The starting design is a nanobody that sits against a helical patch of a methyltransferase family protein from Rhodobacterales, with CDR3 reaching onto the neighbouring strands and loop. All structures and binding outcomes here are computed predictions, not measurements.

Target: MMATDTTPSRRATPDDVIATYDAVGPEWAKARDRRLIERRWVDRMLAAAPRNGGRRRVLDLGCGSGAPIAQYVADRGAEVTGVDASRVMLGLFQKNLPRARAFHHDMRGLRLSEKFDAILAWDSFFHLSGPDQQSMFPTFAEHAAPGCALMFTSGPSAGTAIGDVAGKPIFHESLSPKTYKGLLEMHGFKPLAFIPEDPDCGMHSVWLARFDGLPREEGPKPANKG

Starting design: EVQLVESGGGLVQPGGSLRLSCAASGRTGSVWIQAWYRQAPGKGRELVAGMIGERIDNYADSVKGRFTISRDNAKNTLYLQMNSLRPEDTAVYYCVAKWPNKDGIFPLDDNRSFYWGQGTLVTVSS

Modelled complex:
């Protein structure tokens, strides 16, 4: 959530994000809305994800406390793996999802040597600088099973902002929708949906894509539409 | 009609260098996405390096520090400078491009895929 900051001297950098969540993460997690306004999007992601032997393996990048989103994903029968660079937040995740896998790791440079049926980065990915966000797309592809659903939140347009987490400033950056579309396509993802500032999801801007592998040559054209 | 023509492939010893070129024709206006992909024998195609607009975006981890993508806008030509070549770089290298729609920004449901060149073979061996 990008909170308004009327204090003229507030600032934060991408390098501050982990320490900020370590300091105030439990307070933030306790105050978080648990109505699961994200449910329709999470359901879309799960519906788009392939079932590998009846399983759906879900990677949650920047998983935080896991409530309410990762809990819901697990309640839907998915196998959740959470990754977070904040040891404090990951501790909450382990308490909330004791059967899920949890890795204390920065999402940048992640190399789990396994594939997932869905990859989720909800309210986490936009804390990275623009260059770091670009570098994540190979990482998404490397962890994507065929048909993998990728869902992440961004801002509605290119820019930086200072948000608020439990009273502390926190860095946000978004690339343009055009740039995200290009990154997805170049790395083998077909964009399925983008809704900027979705009023049915707390004004989140949400991307959903599917991993199809390398971009296809001159794709199939409808025979009669020329 | 869009045509992408790669050149500059060949046989080179390990540690050597090659520069690939991809000339694009048949379409006016600025290209939106240009990239190099490669396909090694018995392997799937993989992204080597790409550009989105004027921005150099991504290199495969296996080529970082050795390969450089660039473009000459006046010639509508994409380049790949390949240094410190290894036998593992042996592959057919493909140039790909995508232009924006007539009205500018790509629609999400655009069913047109990338245009691909015919490929140019790079062989790295003693």
């Amino acid at each position: 959530m990008m909170a308004t900051d009327t204090t003229p001297s507030r600032r934060a950098t991408p390098d501050d994000v982990i320490a900020t969540y370590d300091a105030v993460g439990p307070e933030w997690a306790k105050a978080r809305d648990r109505r699961l306004i994200e449910r329709r999007w999470v359901d879309r992601m799960l519906a788009a994800a392939p079932r590998n032997g009846g399983r759906r393996r879900v990677l949650d990048l920047g998983c935080g406390s896991g409530a309410p989103i990762a809990q819901y994903v697990a309640d839907r029968g998915a196998e959740v793996t959470g990754v977070d660079a904040s040891r404090v937040m990951l501790g909450l995740f382990q308490k909330n999802l004791p059967r899920a896998r949890a890795f204390h790791h920065d999402m940048r440079g992640l190399r789990l040597s396994e594939k997932f049926d869905a990859i989720l980065a909800w309210d986490s990915f936009f804390h990275l600088s623009g260059p770091d966000q670009q570098s994540m797309f190979p990482t998404f592809a490397e962890h994507a099973a065929p048909g993998c659903a990728l869902m992440f939140t961004s801002g509605p347009s290119a820019g930086t902002a200072i948000g608020d987490v439990a009273g502390k400033p926190i860095f946000h950056e978004s690339l343009s929708p055009k740039t995200y579309k290009g990154l997805l396509e170049m790395h083998g993802f077909k964009p399925l949906a983008f809704i900027p500032e979705d009023p049915d999801c707390g004004m989140h801007s949400v991307w959903l894509a599917r991993f199809d592998g390398l971009p296809r040559e001159e794709g199939p054209k409808p025979a009669n539409k020329g | 009609e869009v045509q992408l023509v790669e050149s500059g492939g060949g046989l080179v010893q390990p540690g050597g260098s090659l520069r690939l070129s991809c000339a694009a024709s048949g379409r006016t206006g600025s290209v939106w996405i240009q990239a190099w992909y490669r396909q090694a024998p018995g392997k799937g195609r993989e992204l080597v390096a790409g550009m989105i607009g004027e921005r150099i975006d991504n290199y495969a981890d296996s080529v970082k520090g050795r390969f450089t993508i660039s473009r000459d806008n006046a010639k509508n030509t994409l380049y790949l400078q390949m240094n410190s070549l290894r036998p593992e770089d042996t592959a057919v290298y493909y140039c790909v491009a995508k232009w924006p729609n007539k009205d500018g920004i790509f629609p999400l449901d655009d069913n047109r895929s990338f245009y691909w060149g015919q490929g140019t073979l790079v062989t790295v061996s003693s």

Numbering is sequential along each chain, not by an antibody scheme. Binder residues I33, A35, L47 and I52 surround target M186, whose backbone hydrogen-bonds to binder Y37. Each step modifies the running best, initially this design, and only improvements carry forward.

## Step 1: I52V/F114L

I52 in CDR2 rests on target G182, L183 and M186. F114 in CDR3 lies against target E185 and P215, with backbone hydrogen bonds to R216 and E218. Does I52V/F114L help, hurt or make no difference?

Result: It hurts predicted binding badly, leaving no reliable pose. Both smaller side chains may loosen the packing, but their effects cannot be separated.

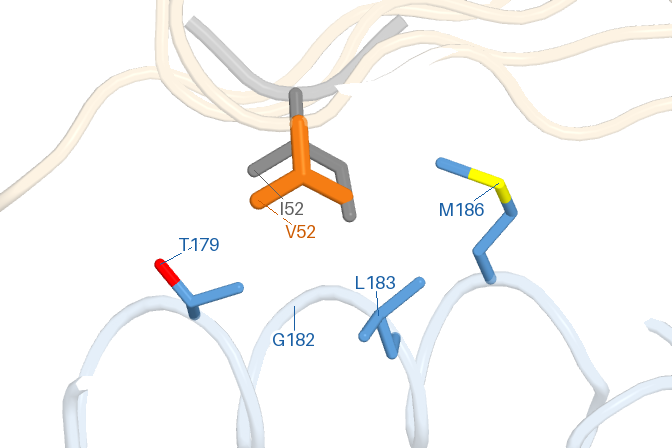
I52V near target G182, L183 and M186, with the old side chain gray, the new one orange and target residues blue. Each close-up shows one of several predicted models, with close polar atoms joined by dashes; some don't hold up in repeat predictions, and the text doesn't count them.

## Step 2: D57I/F114N

D57 in CDR2 hydrogen-bonds to target Q134 and touches L183, while binder F114 covers target E185 and P215. Does D57I/F114N bind better or worse than the running best?

Result: Worse; predicted binding drops. I57 only grazes target Q134, and N114 only grazes target E218. Lost hydrogen bonds and lost aromatic packing could both contribute.

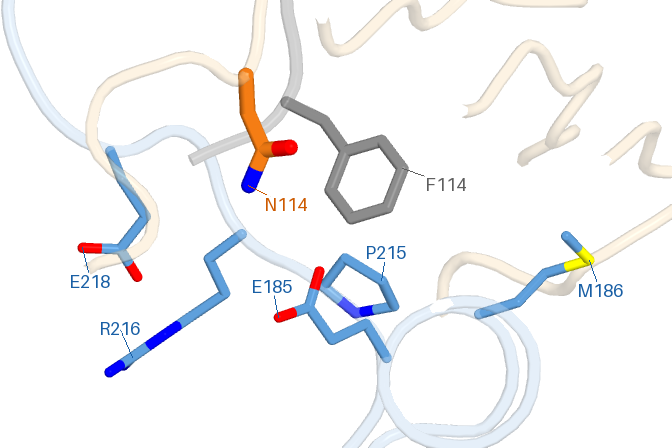
F114N beside target E185, P215, R216 and E218.

## Step 3: G50A

G50 in CDR2 just brushes target M186. Does the G50A variant hold the target as well as before?

Result: No, it is predicted to hold far less well, and its placement becomes uncertain. There may be no room for even a methyl group, or the backbone may need glycine's flexibility.

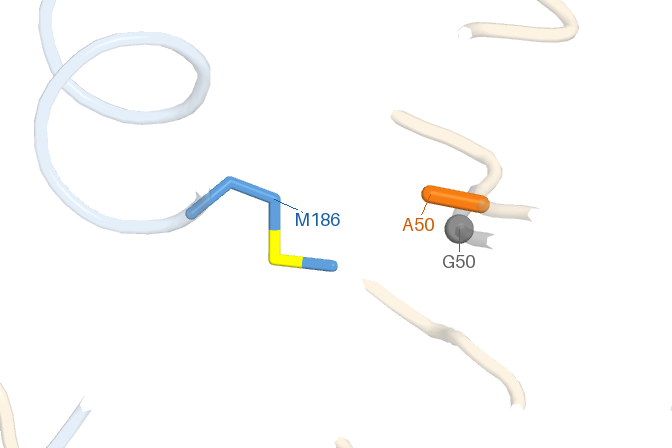
G50A next to target M186.

## Step 4: D57L

This swap changes only D57, the partner of target Q134 and L183. Does D57L hurt or help binding?

Result: It hurts severely in the prediction, which finds no dependable pose. Leucine, like isoleucine, cannot make aspartate's side-chain hydrogen bond, a plausible cost. The contacts do not explain why it fares worse than D57I/F114N.

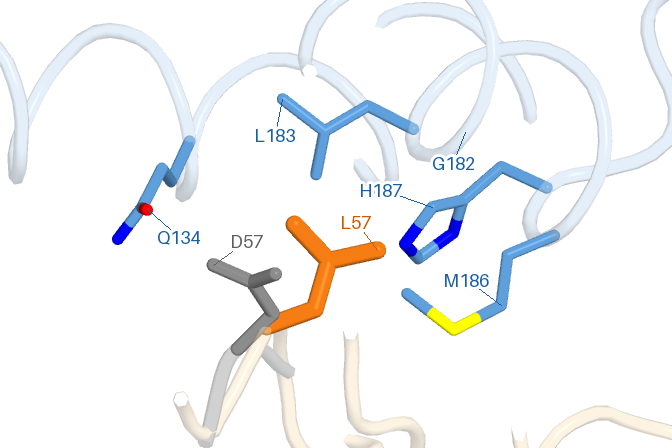
D57L, overlaid on the earlier pose, near target Q134 and L183.

## Step 5: I52W

I52 fits against G182, L183 and M186 on the target helix. Is I52W helpful, harmful or neutral?

Result: Very harmful to modelled binding, with no convincing placement. The bulky indole probably cannot fit where isoleucine approaches the helix so closely.

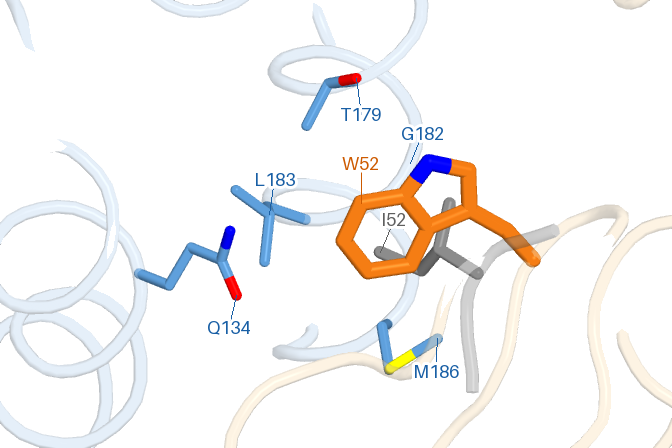
I52W by target G182, L183 and M186.

## Step 6: K98N

K98 in CDR3 forms a salt bridge with target E185, close to the target's similarly charged K181. Is K98N a better or worse binder than the running best?

Result: Worse; computed binding drops and the pose is uncertain. The salt bridge seems to be worth more than relief from the nearby positive charge.

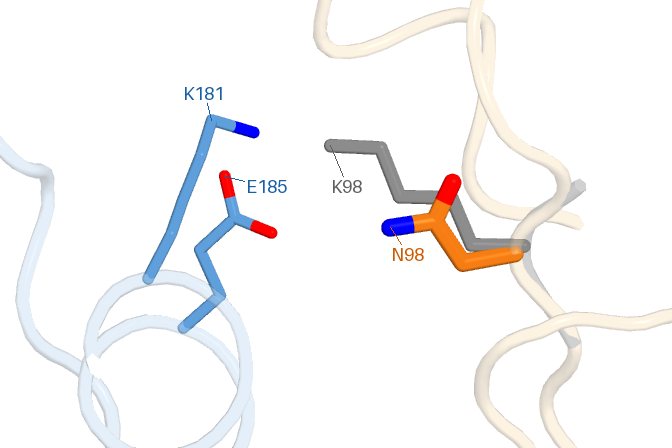
K98N, overlaid on the earlier pose, with target K181 and E185.

## Step 7: G53V/R55S

In CDR2, G53 has no lasting target contact, and R55 hydrogen-bonds to target Q134. Does G53V/R55S hold on as well as before?

Result: Yes, and the predicted hold is even better, making this the running best. V53 packs against target K178, while S55 makes no steady contact. Binder W32 gains target K181 and E185, and binder I56 gains target Q134, though binder R45 loses target L214. The added packing may explain the gain, but neither swap alone can be credited.

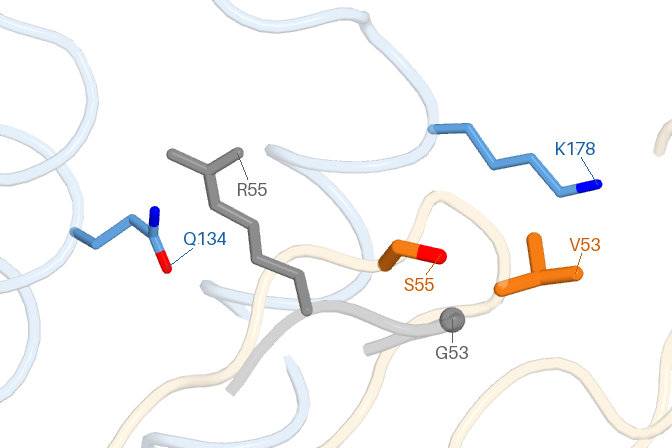
G53V/R55S with target Q134 and K178.

## Step 8: I33S

I33 in CDR1 leans on target G182 and M186. Does I33S weaken or strengthen binding?

Result: It greatly weakens predicted binding, and no clear pose emerges. Small, polar serine probably leaves a gap in the nonpolar surface around the target methionine.

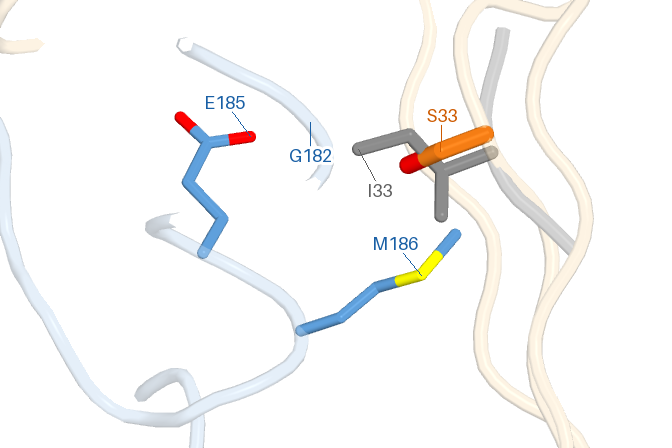
I33S near target G182, E185 and M186.

## Step 9: S55E

Binder S55 has no steady partner on the target. Does S55E help, hurt or change nothing?

Result: It helps predicted binding and joins the running best. E55 hydrogen-bonds to target S176 and T179 and lies against K178, which also gains a hydrogen bond from the backbone of binder V53. Glutamate likely reaches hydroxyls that serine cannot, and its charge suits the neighbouring lysine.

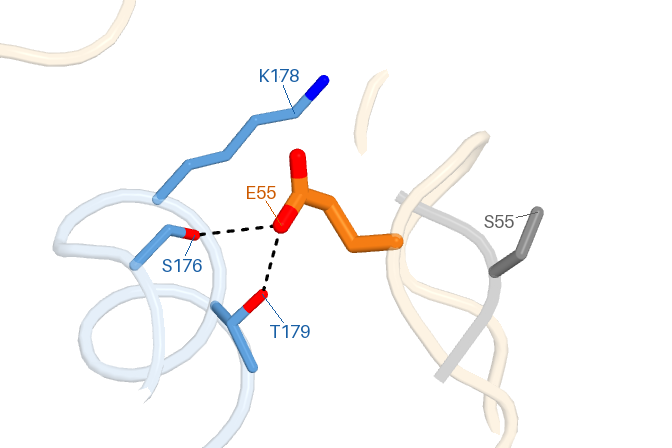
S55E beside target S176, K178 and T179.

## Step 10: F114E

Binder F114 rests its ring on target E185 and P215. Does F114E bind better or worse than the running best?

Result: Far worse; modelled binding falls and the pose becomes unreliable. Glutamate removes the ring and may also repel target E185. Every variant lacking this phenylalanine does worse, though only this one isolates the position.

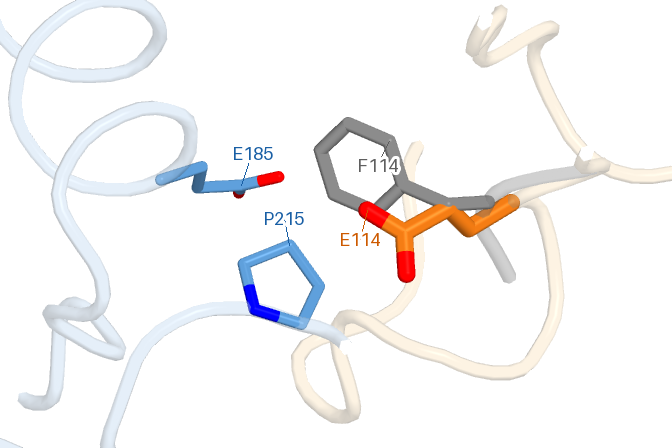
F114E, overlaid on the earlier pose, with target E185 and P215.

## Step 11: W32N/D110E

W32 in CDR1 spans target K178, K181 and E185, while D110 in CDR3 has no consistent contact. Does W32N/D110E grip the target as well as before?

Result: No, the predicted grip is weaker, and the pose shifts. N32 merely skims target K178 and E185, and E110 brings negative charge near that same glutamate. Binder L108 loses target K181, P191 and A193. Lost ring packing, repulsion or both may be responsible.

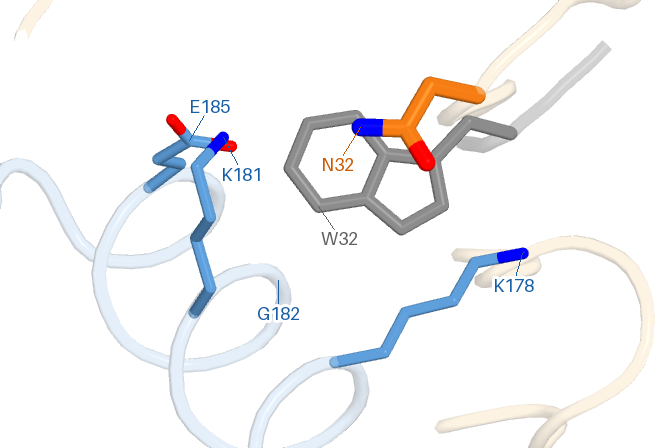
W32N near target K178, K181 and E185.

## Step 12: R112N

R112 in CDR3 makes no sustained contact with the target. Does R112N hurt or help?

Result: Neither; predicted binding is about the same, and the swap is not kept. Binder Y37 picks up target L214, but N112 stays unengaged, which probably explains the tolerance.

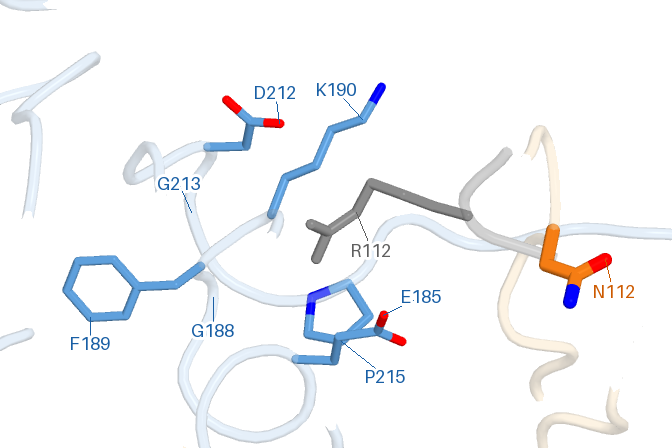
R112N with target E185, K190, D212 and P215.

## Step 13: A35I/L108V

A35 in CDR1 lightly touches target M186, and L108 in CDR3 sits on target K181, P191 and A193. Is A35I/L108V helpful, harmful or neutral?

Result: Very harmful to computed binding. I35 presses on target M186 while binder I33 loses it. V108 meets target P191, L192 and A193 but not K181. Crowding at the methionine or valine's shorter reach could be the cause.

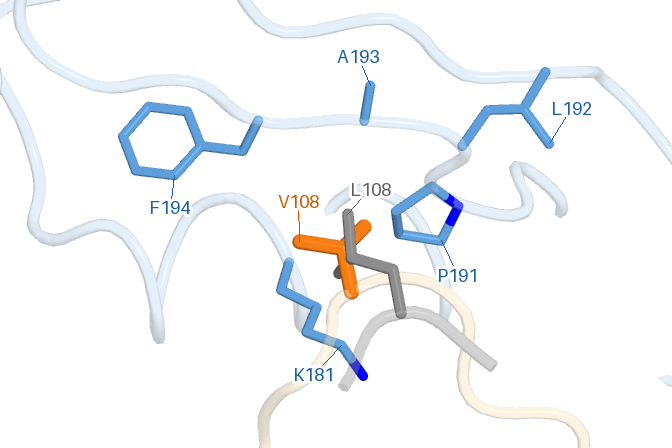
L108V by target K181, P191, L192 and A193.

## Step 14: V53Y

The backbone of binder V53 hydrogen-bonds to target K178. Is V53Y a better or worse binder than the running best?

Result: Worse; expected binding drops. Y53 lies against target K178, but binder W32 and I52 stop packing there, although W32 gains a hydrogen bond to its backbone. Binder E55 loses its bond to target S176. The large ring appears to displace its neighbours.

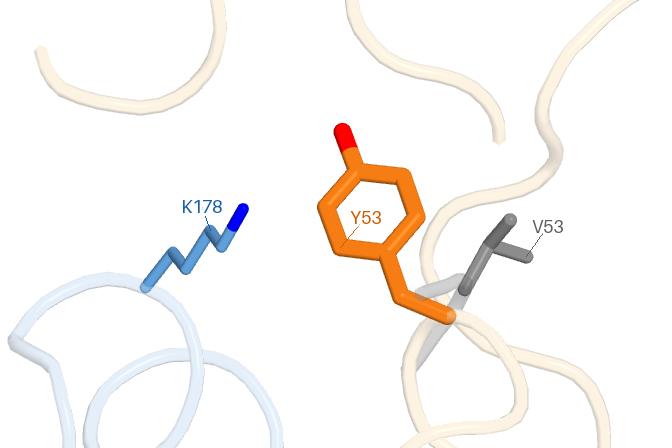
V53Y next to target K178.

## Step 15: N58I

N58 in CDR2 touches target L183 and hydrogen-bonds to H187. Does N58I hold on as well as before?

Result: Yes, and even better in the prediction, so it becomes the running best. I58 gives up the hydrogen bond and nestles against target L183 and M186, a nonpolar pair that probably suits isoleucine. Binder Y37 and N111 also gain target L214 and K190, respectively.

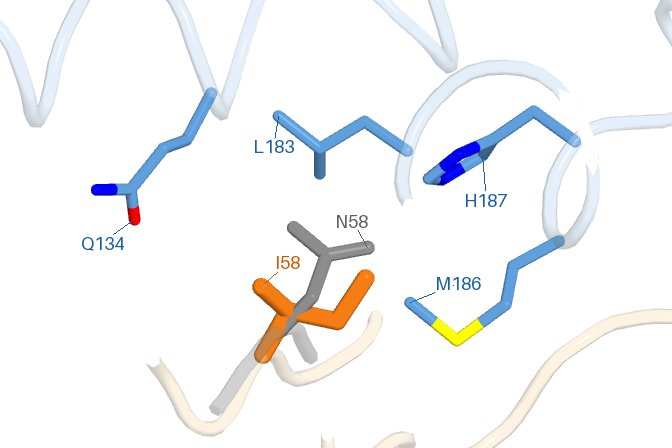
N58I beside target L183, M186 and H187.

## Step 16: G50R

Binder G50 is only just in contact with target M186. Does G50R weaken or strengthen binding?

Result: It sharply weakens predicted binding, leaving no trustworthy pose. Since alanine also fares badly, the likely problem is having any side chain here, rather than charge alone.

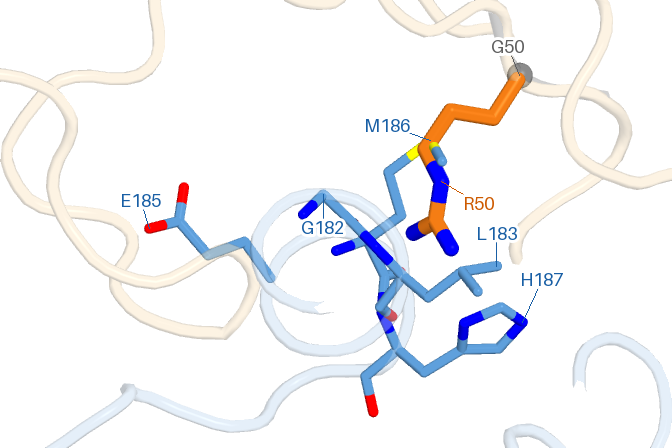
G50R, overlaid on the earlier pose, near target L183, M186 and H187.

## Step 17: A35S

Binder A35 makes glancing contact with target M186. Does A35S help, hurt or make no difference?

Result: It makes little predicted difference and is not carried forward. S35 touches the methionine just as lightly, presumably because serine is nearly as small as alanine.

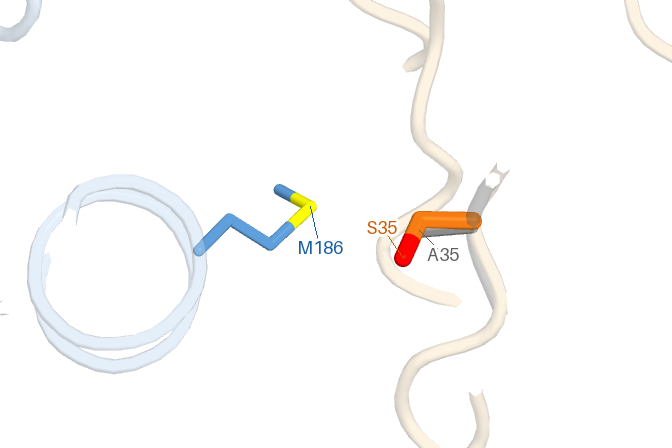
A35S next to target M186.

## The overall best

The best design carries G53V/R55E/N58I and is predicted to bind far better than the start, with a confidently modelled interface.

Final design: EVQLVESGGGLVQPGGSLRLSCAASGRTGSVWIQAWYRQAPGKGRELVAGMIVEEIDIYADSVKGRFTISRDNAKNTLYLQMNSLRPEDTAVYYCVAKWPNKDGIFPLDDNRSFYWGQGTLVTVSS

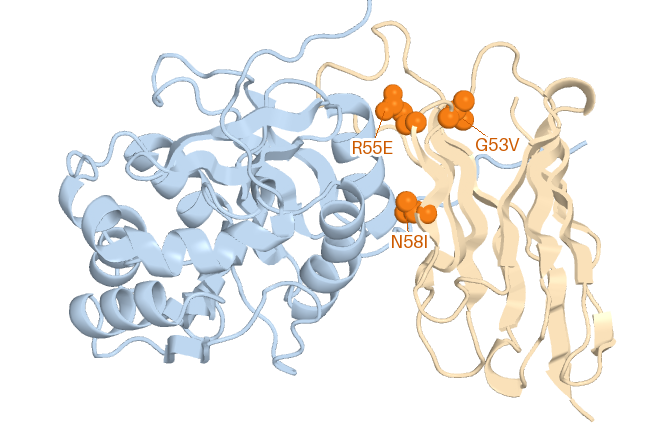
The whole final complex, with the target pale blue, the binder pale orange and side chains that differ from the start as orange spheres.

## What this target wants

The predictions favor a close, nonpolar fit around target G182, L183 and M186: isoleucines at binder positions 33, 52 and 58, glycine at 50 and probably a small residue at 35. Near target K178, they prefer valine to tyrosine at binder position 53. Charged side chains suit places with a partner, such as binder E55 facing target S176 and T179, and binder K98 facing target E185. The binder's D57 and F114 appear worth keeping, as do W32 and L108, though those two are changed only in paired swaps.

The predictions argue against extra bulk around target M186, a small polar residue at binder position 33, a greasy one at 57 and an acidic one at 114.